# Reading a nanobody interface with a DUF4286 domain-containing protein

The target, a DUF4286 domain-containing protein: MIIYNVTINIDDSVHDKWVNWMKTKHIDDVLATGLFHKAKMIKVLVEEEMGGTTYSIQYFTDSKQKLEDYYTYHAPRLREEGARMFGDKMLAFRTELEVLDEFFTRKN

The starting nanobody: QLQLVESGGGLVQAGGSLRLSCTASGSTYEMGWFRQGPGKEREFVAVIDRSGDLIYYVDSVKGRFTISRDNAKNTLYLQMNSLKSEDTAVYYCAVGTYLNPLYIYWGKGTRVTVSS

This is the structural model for those sequences.
Amino acid sequence: MIIYNVTINIDDSVHDKWVNWMKTKHIDDVLATGLFHKAKMIKVLVEEEMGGTTYSIQYFTDSKQKLEDYYTYHAPRLREEGARMFGDKMLAFRTELEVLDEFFTRKN
Amino acid sequence: QLQLVESGGGLVQAGGSLRLSCTASGSTYEMGWFRQGPGKEREFVAVIDRSGDLIYYVDSVKGRFTISRDNAKNTLYLQMNSLKSEDTAVYYCAVGTYLNPLYIYWGKGTRVTVSS
Repeated sequence: MIIYNVTINIDDSVHDKWVNWMKTKHIDDVLATGLFHKAKMIKVLVEEEMGGTTYSIQYFTDSKQKLEDYYTYHAPRLREEGARMFGDKMLAFRTELEVLDEFFTRKN
Repeated sequence: QLQLVESGGGLVQAGGSLRLSCTASGSTYEMGWFRQGPGKEREFVAVIDRSGDLIYYVDSVKGRFTISRDNAKNTLYLQMNSLKSEDTAVYYCAVGTYLNPLYIYWGKGTRVTVSS
């Protein structure tokens, strides 16, 4: 399981517009590529020195190849749309994570 | 904790150039520059991915500023050409690290003053 993680700091001045756009359009557009089967929108619980609010958007795929296909065929246009709308008010950093295993509390 | 050291700020005449540097004490994945001018809100300036292949600039600096990085030195650069008085600001680097990949680390800033 591969996670494409996007850490975003969004300025207060556009925060509500950005949250609404993420929840009602952008995440759906990323999932509509067919390359990810799940997404999580996560608020990072930290007080940012430079202000704004930090989120992690995690997109889940079962194949590194699907992630490379996303970078090649979809990411340029989807990233440009966000940059056009939120430009200098949004910082986005991207990294890749691998889920090795999941562990659960035992209930006996 | 990750340490970030910015340098290269100073006083320069309009039309001049400066090169900013930011050195990180550990491995980074993406890095970028922010600035905050006197009495202004912060402004995102530029970001570069680890490979240097994906670069984004805010429109106000396109064609004048060039972001680059040297991964062997864990160092981020901003070449600022054709400087304008509106570029006067404290410039901050921001980095993502593999140790805490959901977190953004912010530098202390370096001051750039552009005189007319």

The site lies mainly on the target's strands, where hydrophobic Leu91 and Phe93 accompany polar Thr7 and Asn9, with loops and a helix at the edges. All structures and binding outcomes here are computed predictions, not measurements.

Numbering is sequential along each chain, without an antibody scheme, and residues belong to the binder unless marked as the target's. Each variant is made from and compared with the current lead, initially the starting nanobody.

## The binder's loops and the target's strands

Q: Ile104 packs against target Thr7, Asn9, Leu91 and Phe93, while Leu54 grazes target Arg79 and Gly96 grazes target Phe93. What follows from isoleucine in place of Leu54, alanine in place of Gly96 and arginine in place of Ile104?

A: Predicted binding is far weaker, and no reliable pose emerges. A charge probably suits this largely hydrophobic patch poorly, though no swap is isolated.

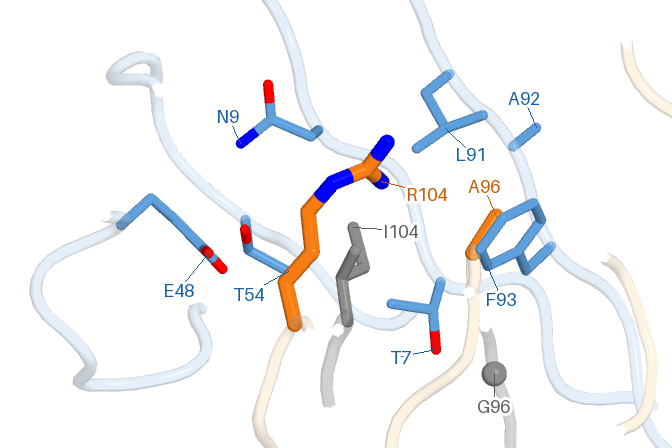
Arginine at 104 and alanine at 96 are overlaid on the lead's pose near target Leu91 and Phe93, with old side chains gray, new ones orange and target residues blue. These views use one predicted model apiece and draw its polar contacts as dashes; some don't hold up in repeat predictions, and the text doesn't count them.

Q: Glu30 lies against target Phe93 and Arg94, hydrogen-bonding to the latter's backbone. What about glutamine in place of Glu30, with histidine in place of Ile104 on the strands?

A: The variant ranks far worse and cannot be placed with confidence. Glutamine could plausibly keep the hydrogen bond, so suspicion falls more on the polar histidine ring.

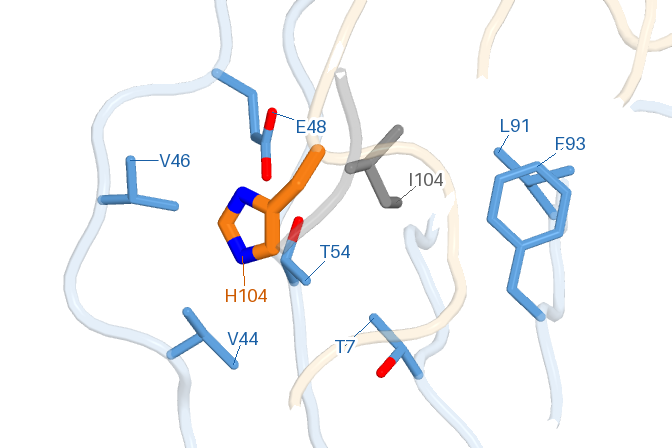
Histidine at 104 is overlaid on the lead's pose near target Thr7, Leu91 and Phe93.

Q: Leu102 rests on target Ser56. How does histidine in place of Leu102 fare?

A: This swap alone is a large predicted loss, leaving the pose uncertain. The spot may need leucine's shape and nonpolar surface.

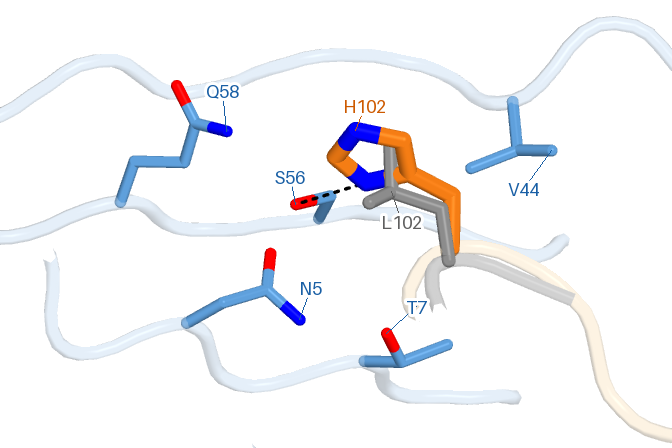
Histidine at 102 appears with target Thr7, Val44 and Ser56.

Q: Pro101 touches target Leu97, and its backbone hydrogen-bonds to target Thr7. What does leucine in place of Pro101 do?

A: It ranks worse, without a dependable pose. Proline's ring may hold the backbone in position for that bond.

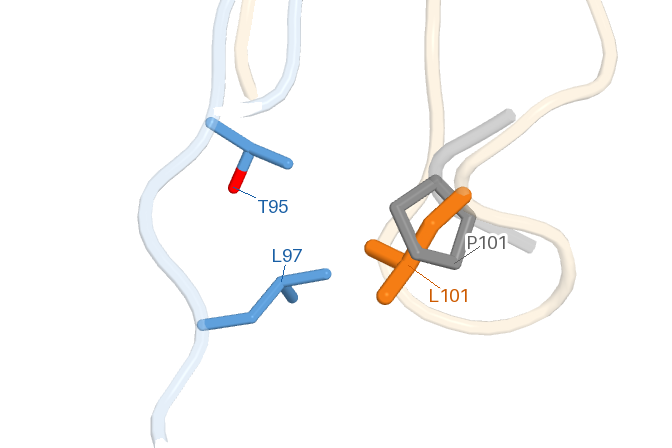
Leucine at 101 appears with target Thr95 and Leu97.

Q: Asp49 has no lasting target contact, whereas Ile104 sits on the strands. What comes of glutamate in place of Asp49 and arginine in place of Ile104?

A: Predicted binding is far weaker, with no convincing pose. All three variants replacing Ile104 fare badly, suggesting a need for hydrophobic packing there, although each carries other swaps.

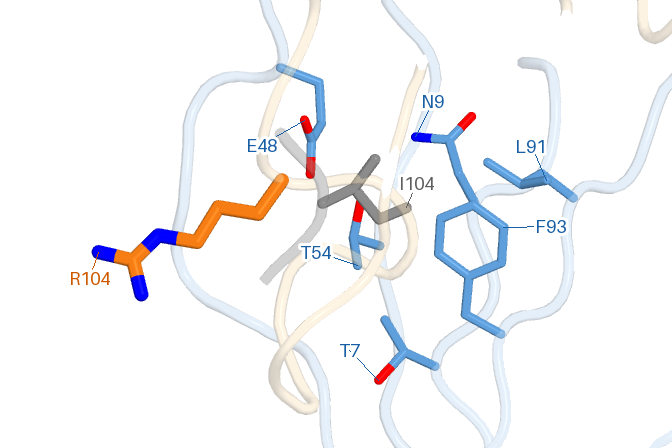
Arginine at 104 is overlaid on the lead's pose near target Asn9, Leu91 and Phe93.

## Around target Phe93

Q: Ala94 packs against target Phe93, which Gly96 only brushes. What happens with valine in place of Ala94 and isoleucine in place of Gly96?

A: The variant ranks better and becomes the current lead. Both new side chains meet target Phe93, and Val94 also reaches target Leu91. Phe34 shifts from target Leu91 to Met50, and Arg42 gains hydrogen bonds to the backbone of target Met50 and Gly51. Fuller hydrophobic packing may explain the gain, but neither swap can claim it alone.

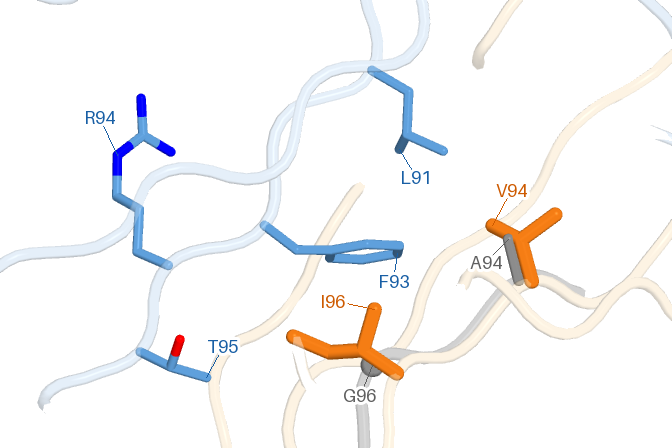
Valine at 94 and isoleucine at 96 appear with target Leu91 and Phe93.

Q: Tyr29 contacts target Thr95, while Val47 and, faintly, Met31 meet target Phe93. How do serine in place of Tyr29, valine in place of Met31 and phenylalanine in place of Val47 fare?

A: Together they are predicted to be harmful. Ser29 only skims the target, Val31 has no stable contact, and Phe47 still meets target Phe93. Phe44 loses its backbone hydrogen bond to target Asp88. That loss or the missing tyrosine ring could be responsible.

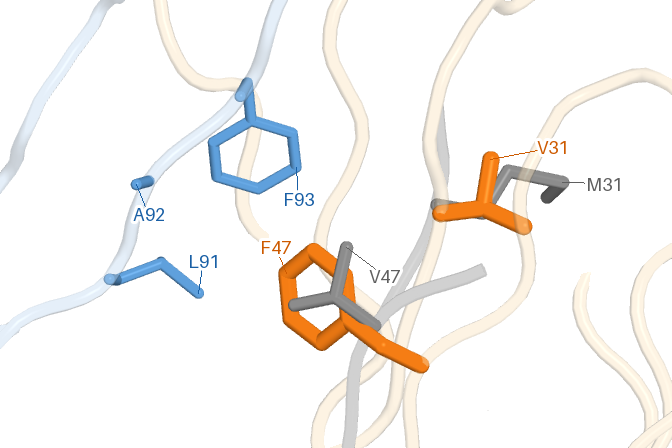
Phenylalanine at 47 and valine at 31 appear with target Leu91, Ala92 and Phe93.

Q: Asp53 has no regular target partner, Val94 touches target Leu91 and Phe93, and Ile96 touches the latter. What about serine in place of Asp53, alanine in place of Val94 and leucine in place of Ile96?

A: The predicted loss is large. Leu96 reaches target Thr7 and Phe93, but Ala94 misses target Leu91. Arg42 loses its salt bridge to target Asp11 and its bonds to target Met50 and Gly51. Altered central packing may shift the binder.

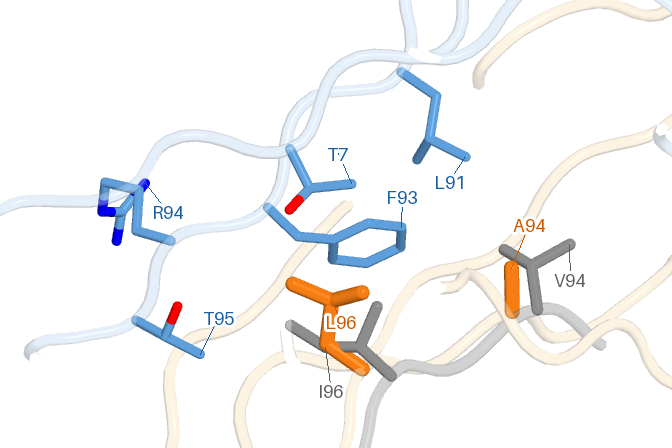
Leucine at 96 and alanine at 94 appear with target Thr7, Leu91 and Phe93.

Q: Thr97 makes no consistent target contact. What does serine in place of Thr97 do?

A: Predicted binding is weaker. Ser97 likewise lacks a partner, and Ile96 adds contact with target Thr7, so the contacts do not explain the result.

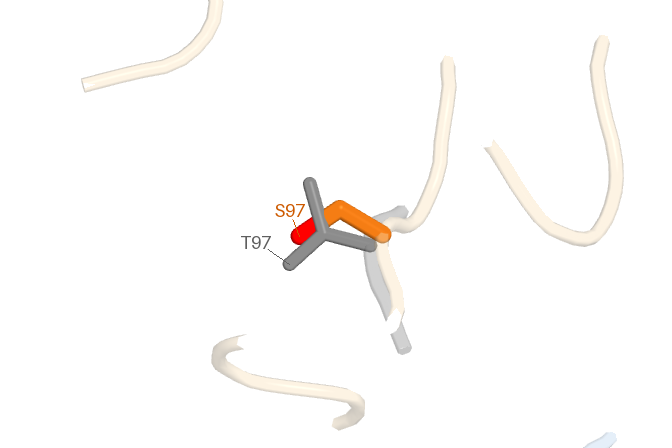
Serine at 97 is shown with no target residue close enough to draw.

Q: Val94 and Ile96 cover target Phe93, and Tyr103 leans on target Val46. What follows from alanine in place of Val94, leucine in place of Ile96 and lysine in place of Tyr103?

A: The variant ranks far worse. Lys103 finds no steady partner, Leu96 adds target Thr7, Ala94 misses target Leu91, and Arg42 loses the same bonds as before. The repetition implicates the shared swaps at 94 and 96.

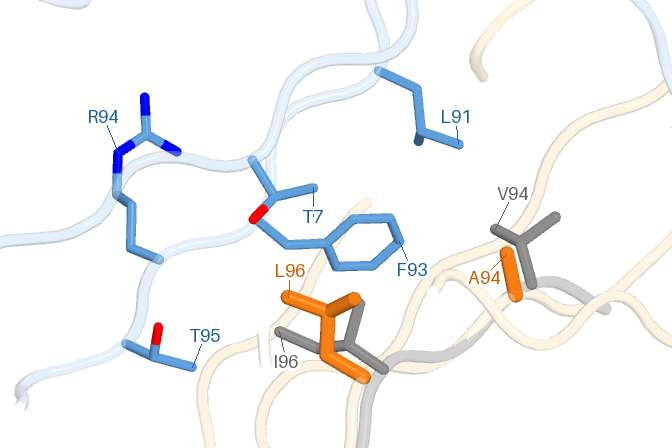
Alanine at 94 and leucine at 96 are drawn beside target Thr7, Leu91 and Phe93.

## Near target Arg94 and Thr95

Q: Tyr29 meets target Thr95, Val95 grazes target Phe93, and Leu102 contacts target Val44 and Ser56. How do glutamine in place of Tyr29, asparagine in place of Val95 and serine in place of Leu102 fare?

A: They are predicted to be very harmful, and the pose is unresolved. Lost nonpolar surface is a likely cause, consistent with the histidine result at 102.

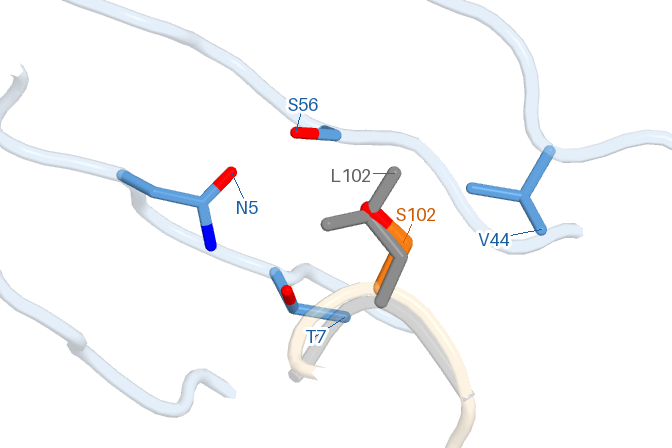
Serine at 102 appears with target Val44 and Ser56.

Q: Met31 brushes target Phe93, while Pro101 touches target Thr95 and bonds to target Thr7. What about arginine in place of Met31 and serine in place of Pro101?

A: Predicted binding is far weaker, with no trustworthy pose. Serine may loosen the loop, or arginine may be hard to accommodate.

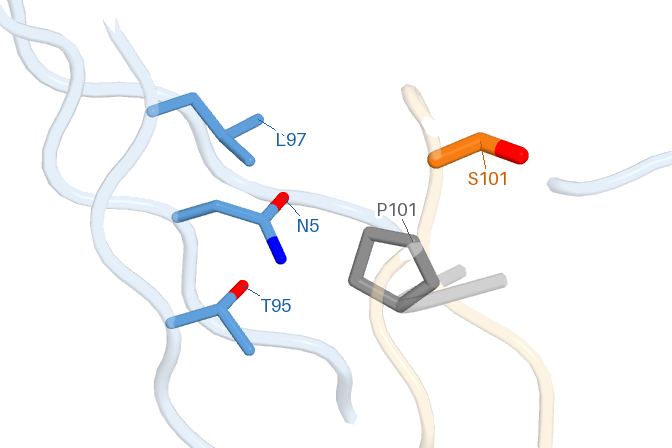
Serine at 101 is overlaid on the lead's pose near target Thr95 and Leu97.

Q: Glu30 still contacts target Phe93 and bonds to the backbone of target Arg94. What does lysine in place of Glu30 do?

A: It brings a large predicted loss and no settled pose. Lysine reverses the charge near target Arg94 and cannot accept a hydrogen bond with its charged tip, either of which could matter.

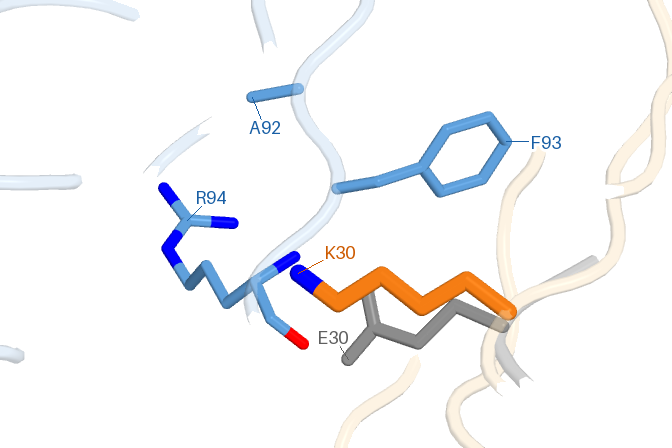
Lysine at 30 is overlaid on the lead's pose near target Phe93 and Arg94.

## The rim of the site

Q: Tyr103 lies against target Val46. What happens with only lysine in place of Tyr103?

A: The swap is predicted to be harmless, ranking about the same, and is not kept. Lys103 makes no lasting contact, while Tyr56 trades packing on target Ala83 for a hydrogen bond to target Arg79. The ring at 103 seems dispensable.

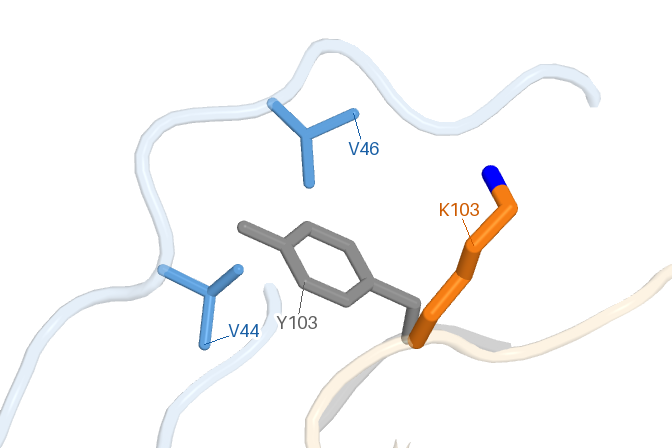
Lysine at 103 appears with target Val44 and Val46.

Q: Tyr56 rests on Ala83 in the target's helix. How does tryptophan in place of Tyr56 fare?

A: Predicted binding is stronger, making this the current lead. Trp56 lies against target Gly87 instead, where the absence of a side chain may let a broad ring approach the backbone.

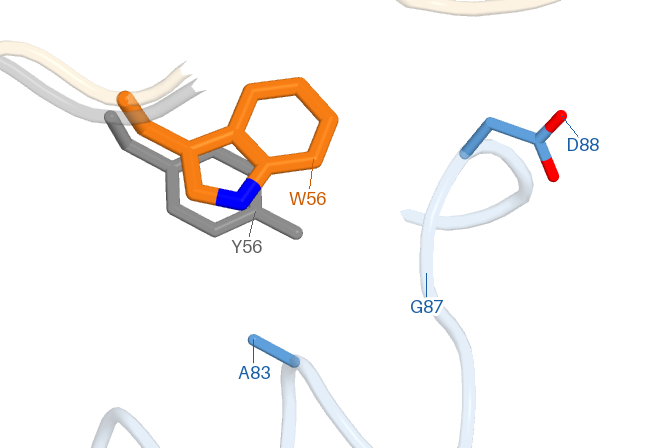
Tryptophan at 56 appears with target Ala83, Gly87 and Asp88.

## Across the strand surface

Q: Ile96 touches target Phe93, Leu102 meets target Val44 and Ser56, and Ile104 meets target Thr7 and Thr54. What about phenylalanine in place of Ile96, histidine in place of Leu102 and asparagine in place of Ile104?

A: The variant ranks far worse and has no reliable placement. Histidine at 102, already damaging alone, may be enough to explain this.

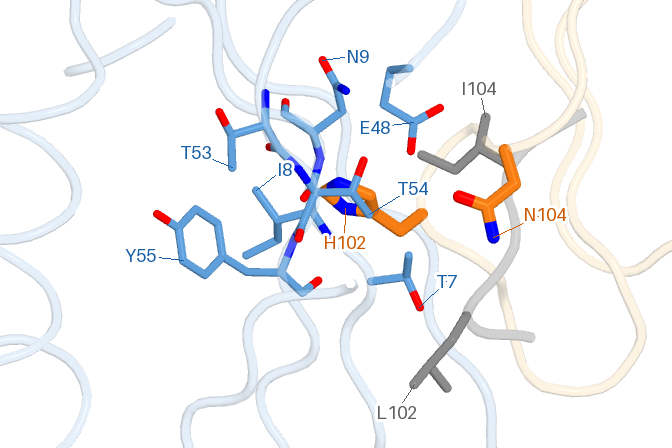
Histidine at 102 and asparagine at 104 are overlaid on the lead's pose near target Thr7, Asn9 and Thr54.

Q: Trp56 contacts target Gly87, Val94 meets target Leu91 and Phe93, and Pro101 engages target Thr7 and Thr95. What follows from tyrosine in place of Trp56, alanine in place of Val94 and phenylalanine in place of Pro101?

A: Predicted binding is far weaker, and the pose is uncertain. Every variant replacing Pro101 ranks lower, suggesting its rigidity matters, though both reversions may contribute.

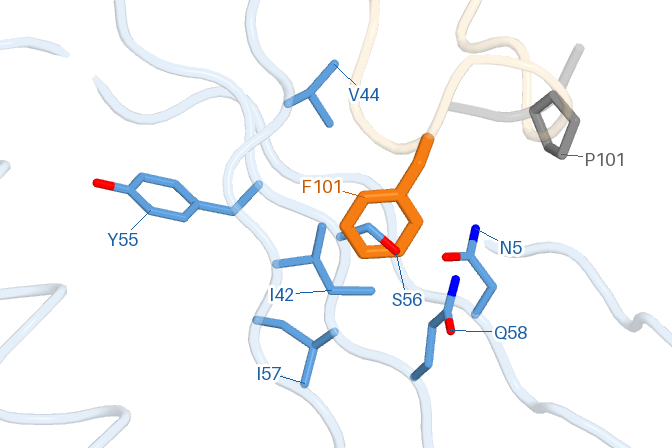
Phenylalanine at 101 is overlaid on the lead's pose near target Val44, Ser56 and Gln58.

Q: Glu30 engages target Phe93 and Arg94, Ile96 touches target Phe93, and Thr97 has no steady partner. How do aspartate in place of Glu30, glycine in place of Ile96 and serine in place of Thr97 fare?

A: They give a predicted gain and are carried forward. Asp30 keeps the bond to target Arg94's backbone, Gly96 only grazes target Phe93, and Ser97 remains unpartnered. Tyr29 gains packing on target Phe93 and Arg94, perhaps because smaller neighbours let it settle closer. Serine at 97 ranks worse alone, so the benefit may come from the other swaps or the combination.

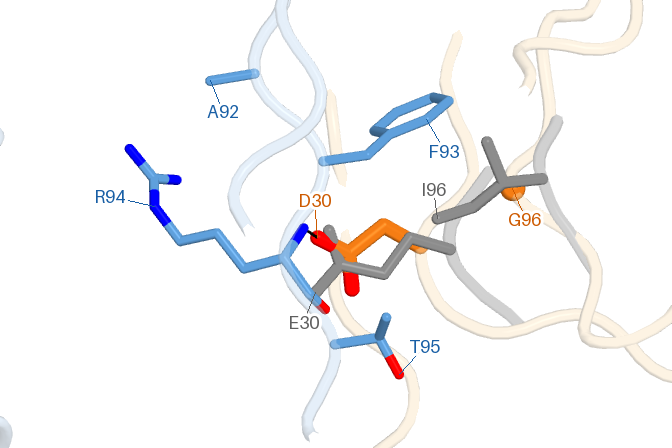
Aspartate at 30 and glycine at 96 appear with target Phe93 and Arg94.

## The whole interface

The best design overall: QLQLVESGGGLVQAGGSLRLSCTASGSTYDMGWFRQGPGKEREFVAVIDRSGDLIWYVDSVKGRFTISRDNAKNTLYLQMNSLKSEDTAVYYCVVGSYLNPLYIYWGKGTRVTVSS

It differs from the start by Asp30, Trp56, Val94 and Ser97, ranks far better, and has a confidently predicted interface.

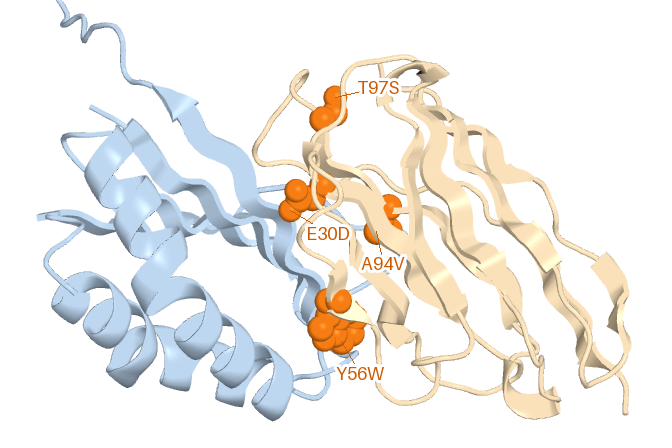
The complex shows the target in pale blue and the binder in pale orange, with side chains that differ from the start as orange spheres.

The predictions favor hydrophobic cover for the target's strands: isoleucine at 104 and probably valine at 94 over target Leu91 and Phe93, leucine at 102 against target Ser56, and proline at 101 with its backbone bond to target Thr7. They also favor an acidic residue at 30 and a broad aromatic ring at 56. Arg42, Phe44 and Trp106 supply further hydrogen bonds, though no variant tests them.

Position 103 tolerates lysine, and 96 need not be bulky. The swaps to avoid are lysine at 30, replacement of Pro101, polar or charged side chains at 102 and 104, and alanine at 94 paired with leucine at 96.